# Reviewing a nanobody against a NIPSNAP domain protein

The starting design is a 116-residue nanobody lying across helices and strands of its target, a NIPSNAP domain-containing protein from Burkholderiaceae. All structures and binding effects here come from computation, not measurement.

Target: MIIELRTYKLKVGALEQYVRLYREHGYALQSRALGEPLGWYTVDGGILSTVISLWRYDSHEDRAQKRANLAANQDWQAYLREVSPLFEAMNNQFLVPIQLGAEART

Starting binder: QLQLVESGGGLVQAGGSLRLSCTASGSFWEMGWFRQGPGKEREFVAYIRSSGGRTYYADSVKGRFTISRDNAKNTLYLQMNSLKSEDTAVYYCAAEPFTLPGQFVWGKGTRVTVSS

The two are predicted to dock like this:
């Protein structure tokens, strides 16, 4: 299992528009292809105009395949054309969980 | 604008080797290879991060294929050894550009045929 942390820096003034477009046109498509994200956040203190998302995959192979399948979706490509001008920069990190308490269920 | 051009495909006997190349016309943070065999879905082969050089492989190619990147030439390589008939496919280079987050750029593909 791997976790991907994605950080998107939006252009000044573009955060609200990005969130609206994602909510209305991106979230359902992306979640169907990748599974539901572990979380989506804006930064309240620190580097402002920033969105952070967390994604869980079974492996790097699983991630690569799911992302390629999403990229082939034409509605997703249309969404990307709407939001791509709003981005200033992006970064990602791959994380491996540290097991601190093994539970069968919570 | 942002383009990927593959080369190095061809006919090779089982057990043989081939090296694929992919030249990019822009900056990408992740680059990799996918392949599509006859009648099959496009499947992941390998990718490499632009920073740190960390590599990742599909289980079906581990130990046989090696991905590498020459950042100075903006070129991605796939060294394929111990080729099997099931490796027959069109191989596609893919990348995520720094300036278009969440978007994949695909090459046109290069055909690899492994004969017995």
């Amino acid at each position: 299992m791997i976790i991907e942390l994605r950080t998107y820096k939006l252009k000044v003034g573009a955060l609200e528009q990005y969130v609206r477009l994602y909510r209305e046109h991106g979230y359902a498509l992306q979640s169907r292809a990748l599974g539901e994200p572990l979380g989506w956040y804006t930064v309240d203190g620190g580097i402002l105009s920033t969105v952070i998302s967390l994604w869980r995959y079974d492996s790097h192979e699983d991630r690569a395949q799911k992302r390629a399948n999403l990229a082939a979706n034409q509605d997703w490509q249309a969404y990307l054309r709407e939001v791509s001008p709003l981005f200033e920069a992006m970064n990602n990190q791959f994380l491996v969980p540290i097991q601190l308490g093994a539970e069968a269920r919570t | 604008q942002l383009q990927l051009v593959e080369s190095g495909g061809g006919l090779v006997q089982a057990g043989g080797s081939l090296r694929l190349s992919c030249t990019a016309s822009g900056s990408f943070w992740e680059m990799g290879w996918f392949r599509q065999g006859p009648g099959k879905e496009r499947e992941f082969v390998a990718y490499i991060r632009s920073s740190g050089g960390r590599t990742y492989y599909a289980d079906s190619v581990k130990g046989r294929f090696t991905i590498s990147r020459d950042n100075a030439k903006n070129t991605l390589y796939l060294q394929m050894n111990s080729l099997k008939s099931e490796d027959t496919a069109v191989y596609y280079c893919a990348a995520e550009p720094f300036t278009l987050p969440g978007q994949f750029v695909w090459g046109k593909g290069t055909r690899v045929t492994v004969s017995s």

Numbering is sequential along each chain, without an antibody scheme. Binder Phe34, Phe44 and Tyr47 cover the target helix around Ala64, while binder Glu30 and Glu96 pair with target arginines. Each round modifies the reference, the best design so far.

## Round 1: glutamate 96 to arginine, proline 101 to valine

Binder Glu96 forms salt bridges with target Arg6 and Arg67; Pro101 rests against target Tyr8, Phe87 and Met90. Should the binder carry both changes, its predicted affinity falls sharply.

Valine keeps proline's partners, but Arg96 sits near target Arg6 and Arg63, making charge repulsion the likely problem.

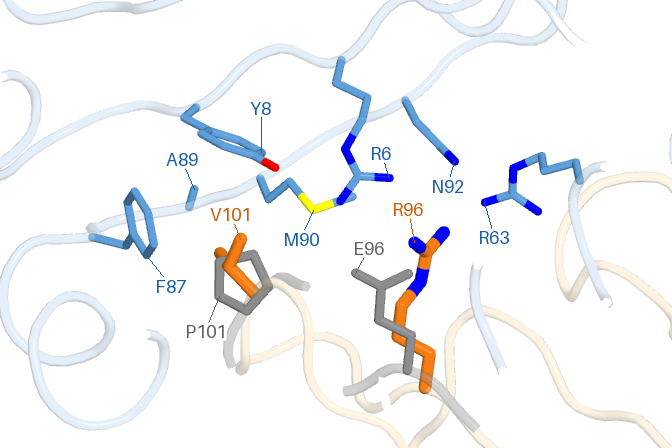
Glutamate 96 to arginine and proline 101 to valine near target Arg6 and Tyr8, with old side chains gray, new ones orange and target residues blue. The close-ups each come from a single predicted structure, whose polar contacts are dashed; a bond that most other predictions lack is treated as absent in the text.

## Round 2: glutamine 103 to glycine, phenylalanine 104 to leucine

Binder Gln103 contacts target Leu80, and Phe104 covers target Arg67, Ala68 and Ala71. The pair is predicted to benefit binding and enters the reference.

Gly103 makes little contact, while Leu104 retains both alanines. Smaller residues may fit these helices more comfortably, though the contacts leave the gain unexplained.

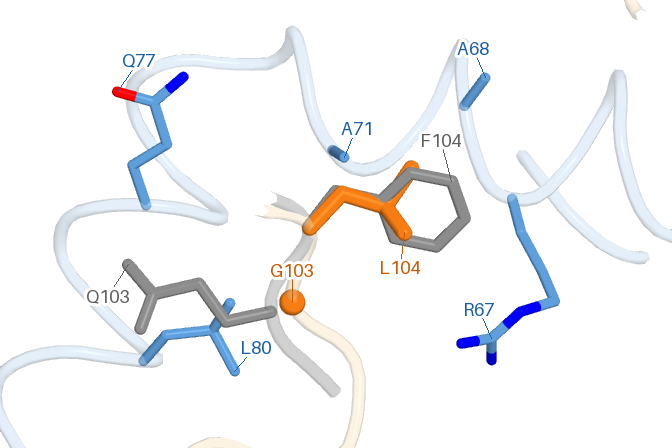
Glutamine 103 to glycine and phenylalanine 104 to leucine beside target Ala68, Ala71 and Leu80.

## Round 3: tryptophan 29 to glutamine, proline 101 to methionine

Binder Trp29 lies along target Met90 to Asn92, hydrogen bonding to Asn92; Pro101 occupies the target's Tyr8 patch. With both replaced, modelled affinity holds about steady, and the reference stays.

Gln29 keeps the hydrogen bond and Met101 keeps proline's partners, which probably explains the tolerance.

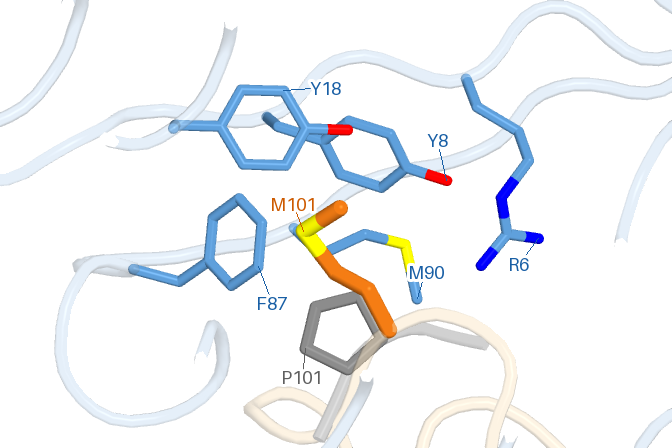
Proline 101 to methionine beside target Tyr8, Phe87 and Met90.

## Round 4: tryptophan 29 to valine, phenylalanine 98 to leucine, leucine 100 to threonine

Binder Trp29 contacts target Met90 to Asn92, Phe98 grazes target Met90, and Leu100 meets target Leu80 and Ser84. The takeaway is that predicted binding improves, so all three changes carry forward.

Val29 and Leu98 both press against target Met90, while Thr100 keeps target Leu80. Aliphatic packing around the methionine may help, but no change is isolated.

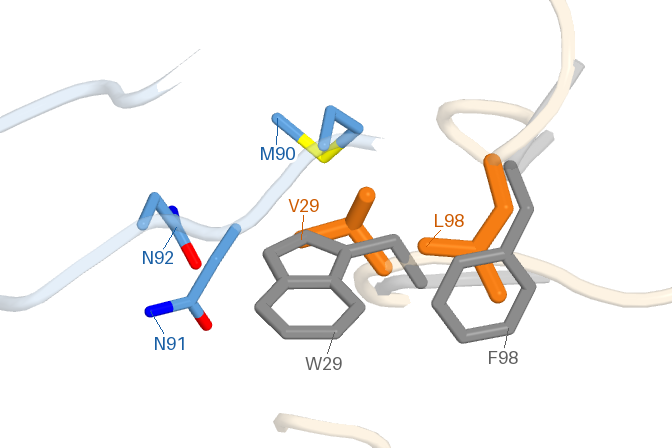
Tryptophan 29 to valine and phenylalanine 98 to leucine near target Met90 and Asn92.

## Round 5: glutamate 96 to leucine, threonine 100 to leucine, proline 101 to valine

Binder Glu96, Thr100 and Pro101 engage the target's arginines, Leu80 and Tyr8 patch, respectively. Should the binder carry these changes, its affinity is expected to fall.

Leu96 reaches target Met90 but cannot form salt bridges, and binder positions 29, 98 and 101 lose that methionine. Lost charge pairing and disturbed packing probably both contribute.

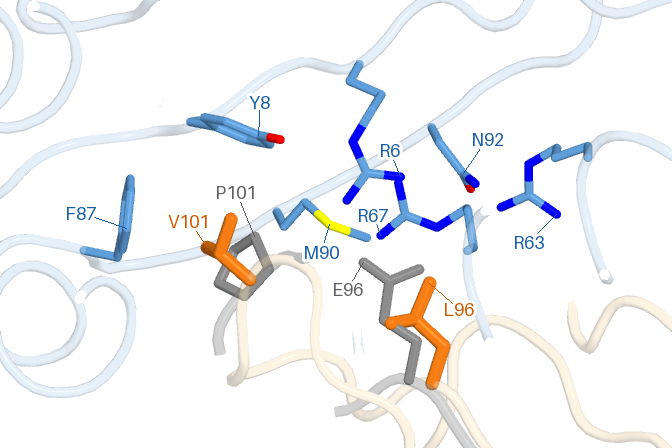
Glutamate 96 to leucine and proline 101 to valine near target Arg6, Arg67 and Met90.

## Round 6: tyrosine 47 to glycine, glycine 103 to alanine

Binder Tyr47 hydrogen bonds to target His60 and Arg63 and touches Ala64 and Phe94; binder Gly103 skims target Leu80. These changes are predicted to be roughly neutral and are not kept.

Gly47 has no lasting contact, Ala103 remains peripheral, and binder Ala58 gains target Glu61. Despite its many contacts, the tyrosine appears dispensable here.

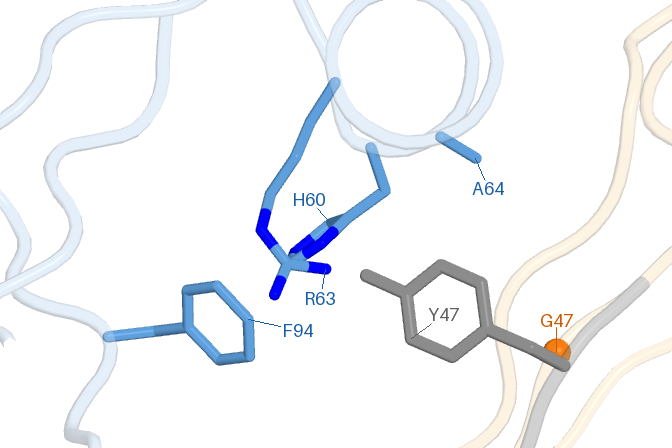
Tyrosine 47 to glycine opposite target His60, Arg63 and Phe94.

## Round 7: tyrosine 56 to glutamine, threonine 100 to leucine

Binder Tyr56 leans on target His60 and Phe94, and Thr100 on target Leu80. With these changes introduced, computed affinity falls.

Leu100 adds target Ser84, but Gln56 loses target Phe94, and binder Tyr47 loses its hydrogen bonds. The aromatic ring at 56 may support this whole corner.

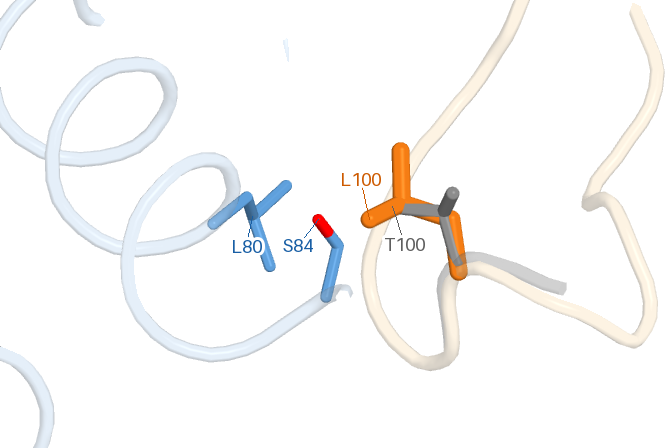
Threonine 100 to leucine beside target Leu80 and Ser84.

## Round 8: tyrosine 47 to valine, arginine 49 to methionine, tyrosine 56 to lysine

All three original binder residues touch target Phe94, and Arg49 hydrogen bonds to target Asn92, including its backbone. Here predicted binding deteriorates.

Val47 disengages, Met49 contacts target His60 and Phe94 without those bonds, and Lys56 retains only target His60. Given round 6, positions 49 and 56 are the likelier causes.

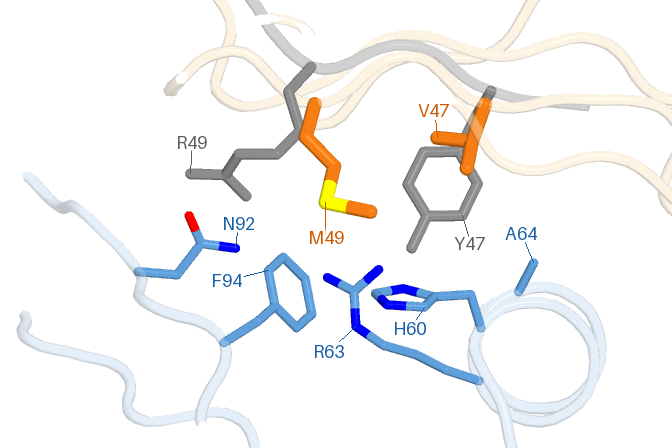
Arginine 49 to methionine and tyrosine 47 to valine near target His60, Asn92 and Phe94.

## Round 9: valine 29 to aspartate, leucine 104 to methionine

Binder Val29 touches target Met90; Leu104 spans target Ala68 and Ala71. Should the binder carry both changes, predicted affinity stays about level, leaving the reference in place.

Asp29 only brushes target Asn92, and Met104 keeps target Ala68, suggesting that both positions have some latitude.

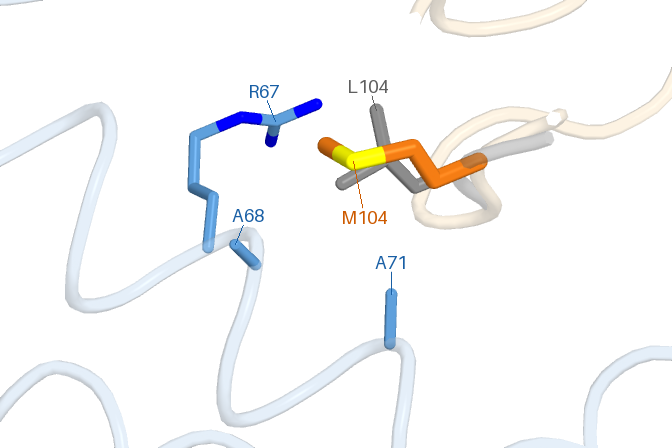
Leucine 104 to methionine beside target Ala68 and Ala71.

## Round 10: tyrosine 47 to threonine, threonine 99 to glutamine, proline 101 to glutamate

Binder Tyr47 bonds to target His60 and Arg63, Thr99 grazes target Ser84, and Pro101 fills the target's Tyr8 patch. The combination is predicted to be detrimental.

Thr47 disengages, Gln99 stays marginal, and Glu101 hydrogen bonds to target Tyr18 and Tyr79. Burying a charge among aromatics may cost more than those bonds return.

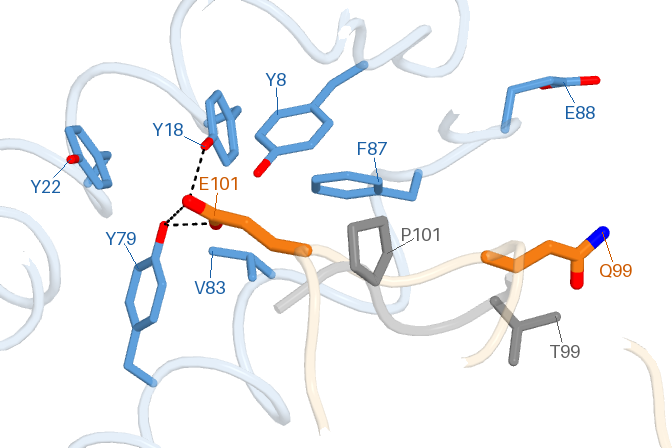
Proline 101 to glutamate and threonine 99 to glutamine near target Tyr18, Tyr79 and Phe87.

## Round 11: tyrosine 56 to glutamine, threonine 99 to phenylalanine

Binder Tyr56 contacts target His60 and Phe94, whereas Thr99 scarcely reaches target Ser84. With both replaced, modelled affinity drops.

Phe99 gains target Glu88, but Gln56 again loses target Phe94. The repeat of round 7 with a different companion points toward position 56.

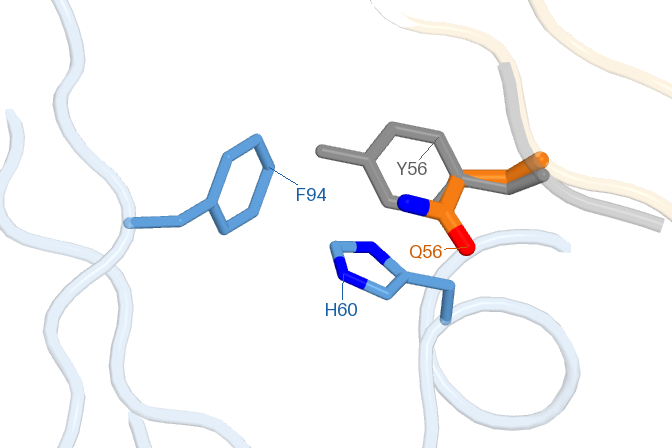
Tyrosine 56 to glutamine beside target His60 and Phe94.

## Round 12: arginine 49 to serine, tyrosine 56 to leucine, threonine 99 to leucine

Binder Arg49 bonds to target Asn92, Tyr56 covers target His60 and Phe94, and Thr99 skims target Ser84. The takeaway is a large loss in predicted binding.

Ser49 loses contact, Leu56 keeps only target His60, and Leu99 meets target Glu88. Binder backbone bonds to target Gln65 also disappear, suggesting that the disruption spreads.

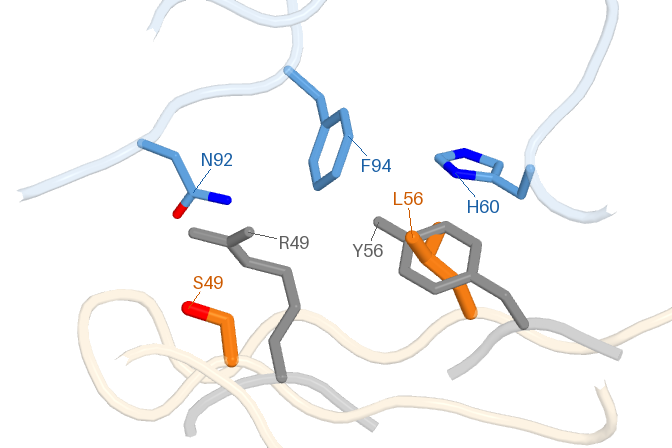
Arginine 49 to serine and tyrosine 56 to leucine near target His60, Asn92 and Phe94.

## Round 13: arginine 49 to glutamine, threonine 100 to valine

Binder Arg49 engages target Asn92 and Phe94; Thr100 touches target Leu80. Should the binder carry these changes, expected affinity is much the same, and the reference stands.

Gln49 reproduces arginine's contacts, and Val100 adds target Ser84. Position 49 apparently depends on hydrogen bonding more than charge.

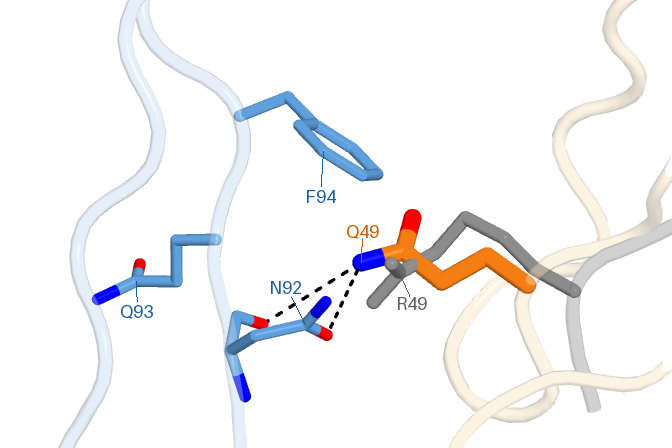
Arginine 49 to glutamine beside target Asn92 and Phe94.

## Round 14: proline 101 to tryptophan, glycine 102 to isoleucine

Binder Pro101 sits against target Tyr8, Phe87 and Met90, while binder Gly102 makes a backbone hydrogen bond to target Trp76. These changes are predicted to harm binding.

Trp101 shifts to target Ser84, Phe87 and Glu88, and the backbone bond disappears. The added bulk probably displaces the loop.

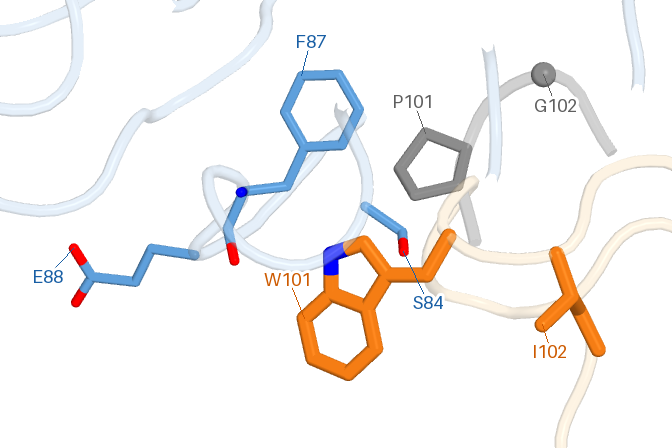
Proline 101 to tryptophan and glycine 102 to isoleucine near target Ser84, Phe87 and Glu88, with the old binder overlaid on the new pose.

## Round 15: glycine 52 to aspartate, threonine 99 to leucine

Binder Gly52 has no stable target contact, and Thr99 grazes target Ser84. With both changes introduced, predicted affinity rises, and this becomes the reference.

Asp52 remains unengaged, while Leu99 lightly brushes target Ser84 and Phe87 to Ala89. These contacts do not explain the gain.

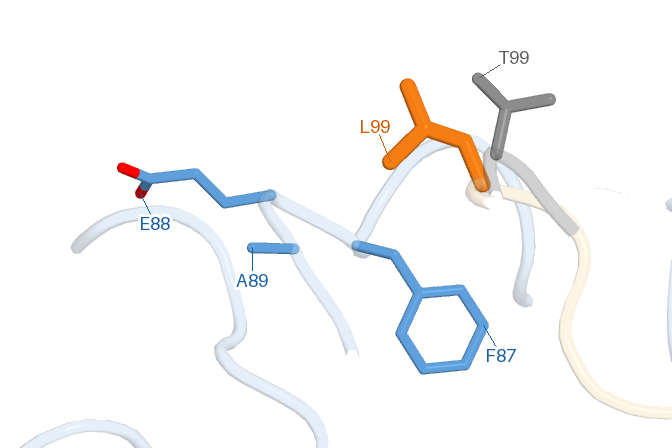
Threonine 99 to leucine beside target Phe87, Glu88 and Ala89.

## Round 16: valine 29 to isoleucine, glutamate 96 to aspartate, proline 101 to leucine

Binder Val29 and Pro101 share target Met90, and Glu96 bridges target Arg6 and Arg67. Here computed binding deteriorates greatly.

Ile29 keeps its contact, but Asp96 retains only target Arg67, and Leu101 trades target Phe87 and Met90 for Trp76 and Leu80. Binder Gly102 loses its bond. A shorter acid and a shifted loop are both plausible causes.

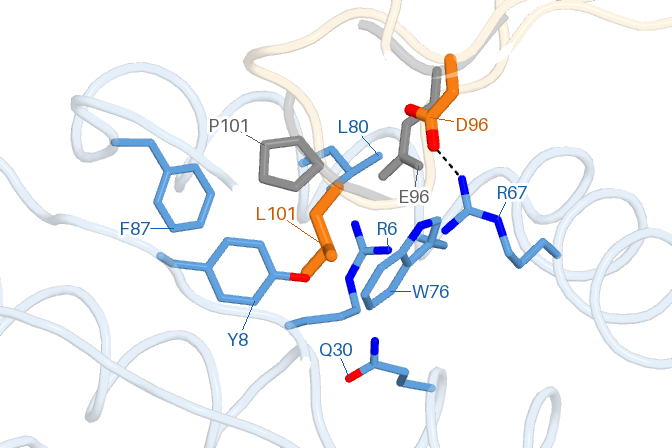
Glutamate 96 to aspartate and proline 101 to leucine near target Arg6, Arg67 and Trp76.

## The resulting design

The best design comes from round 15 and includes the changes from rounds 2 and 4. It is predicted to bind far better than the start, with a confidently modelled interface.

Final binder: QLQLVESGGGLVQAGGSLRLSCTASGSFVEMGWFRQGPGKEREFVAYIRSSDGRTYYADSVKGRFTISRDNAKNTLYLQMNSLKSEDTAVYYCAAEPLLTPGGLVWGKGTRVTVSS

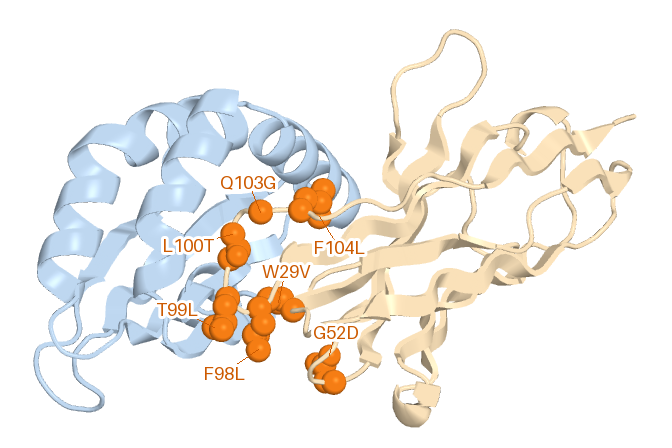
The final complex, with the target pale blue, the binder pale orange and changed side chains as orange spheres.

## What this target wants

The predictions favor a binder with glutamate at 96 reaching target Arg6 and Arg67, tyrosine at 56 against target His60 and Phe94, and arginine or glutamine at 49 bonding to target Asn92. In the binder's loop, they favor proline at 101, with methionine tolerated, and glycine at 102 bonding to target Trp76. Modest aliphatic residues suit positions 29 and 98 around target Met90, and 104 over the target's alanines.

They disfavor reversing, removing or shortening the acid at 96, losing the ring at 56, and putting charge or great bulk at 101. Changes always come in groups, and 96 never changes without 101, so these individual preferences remain inferences.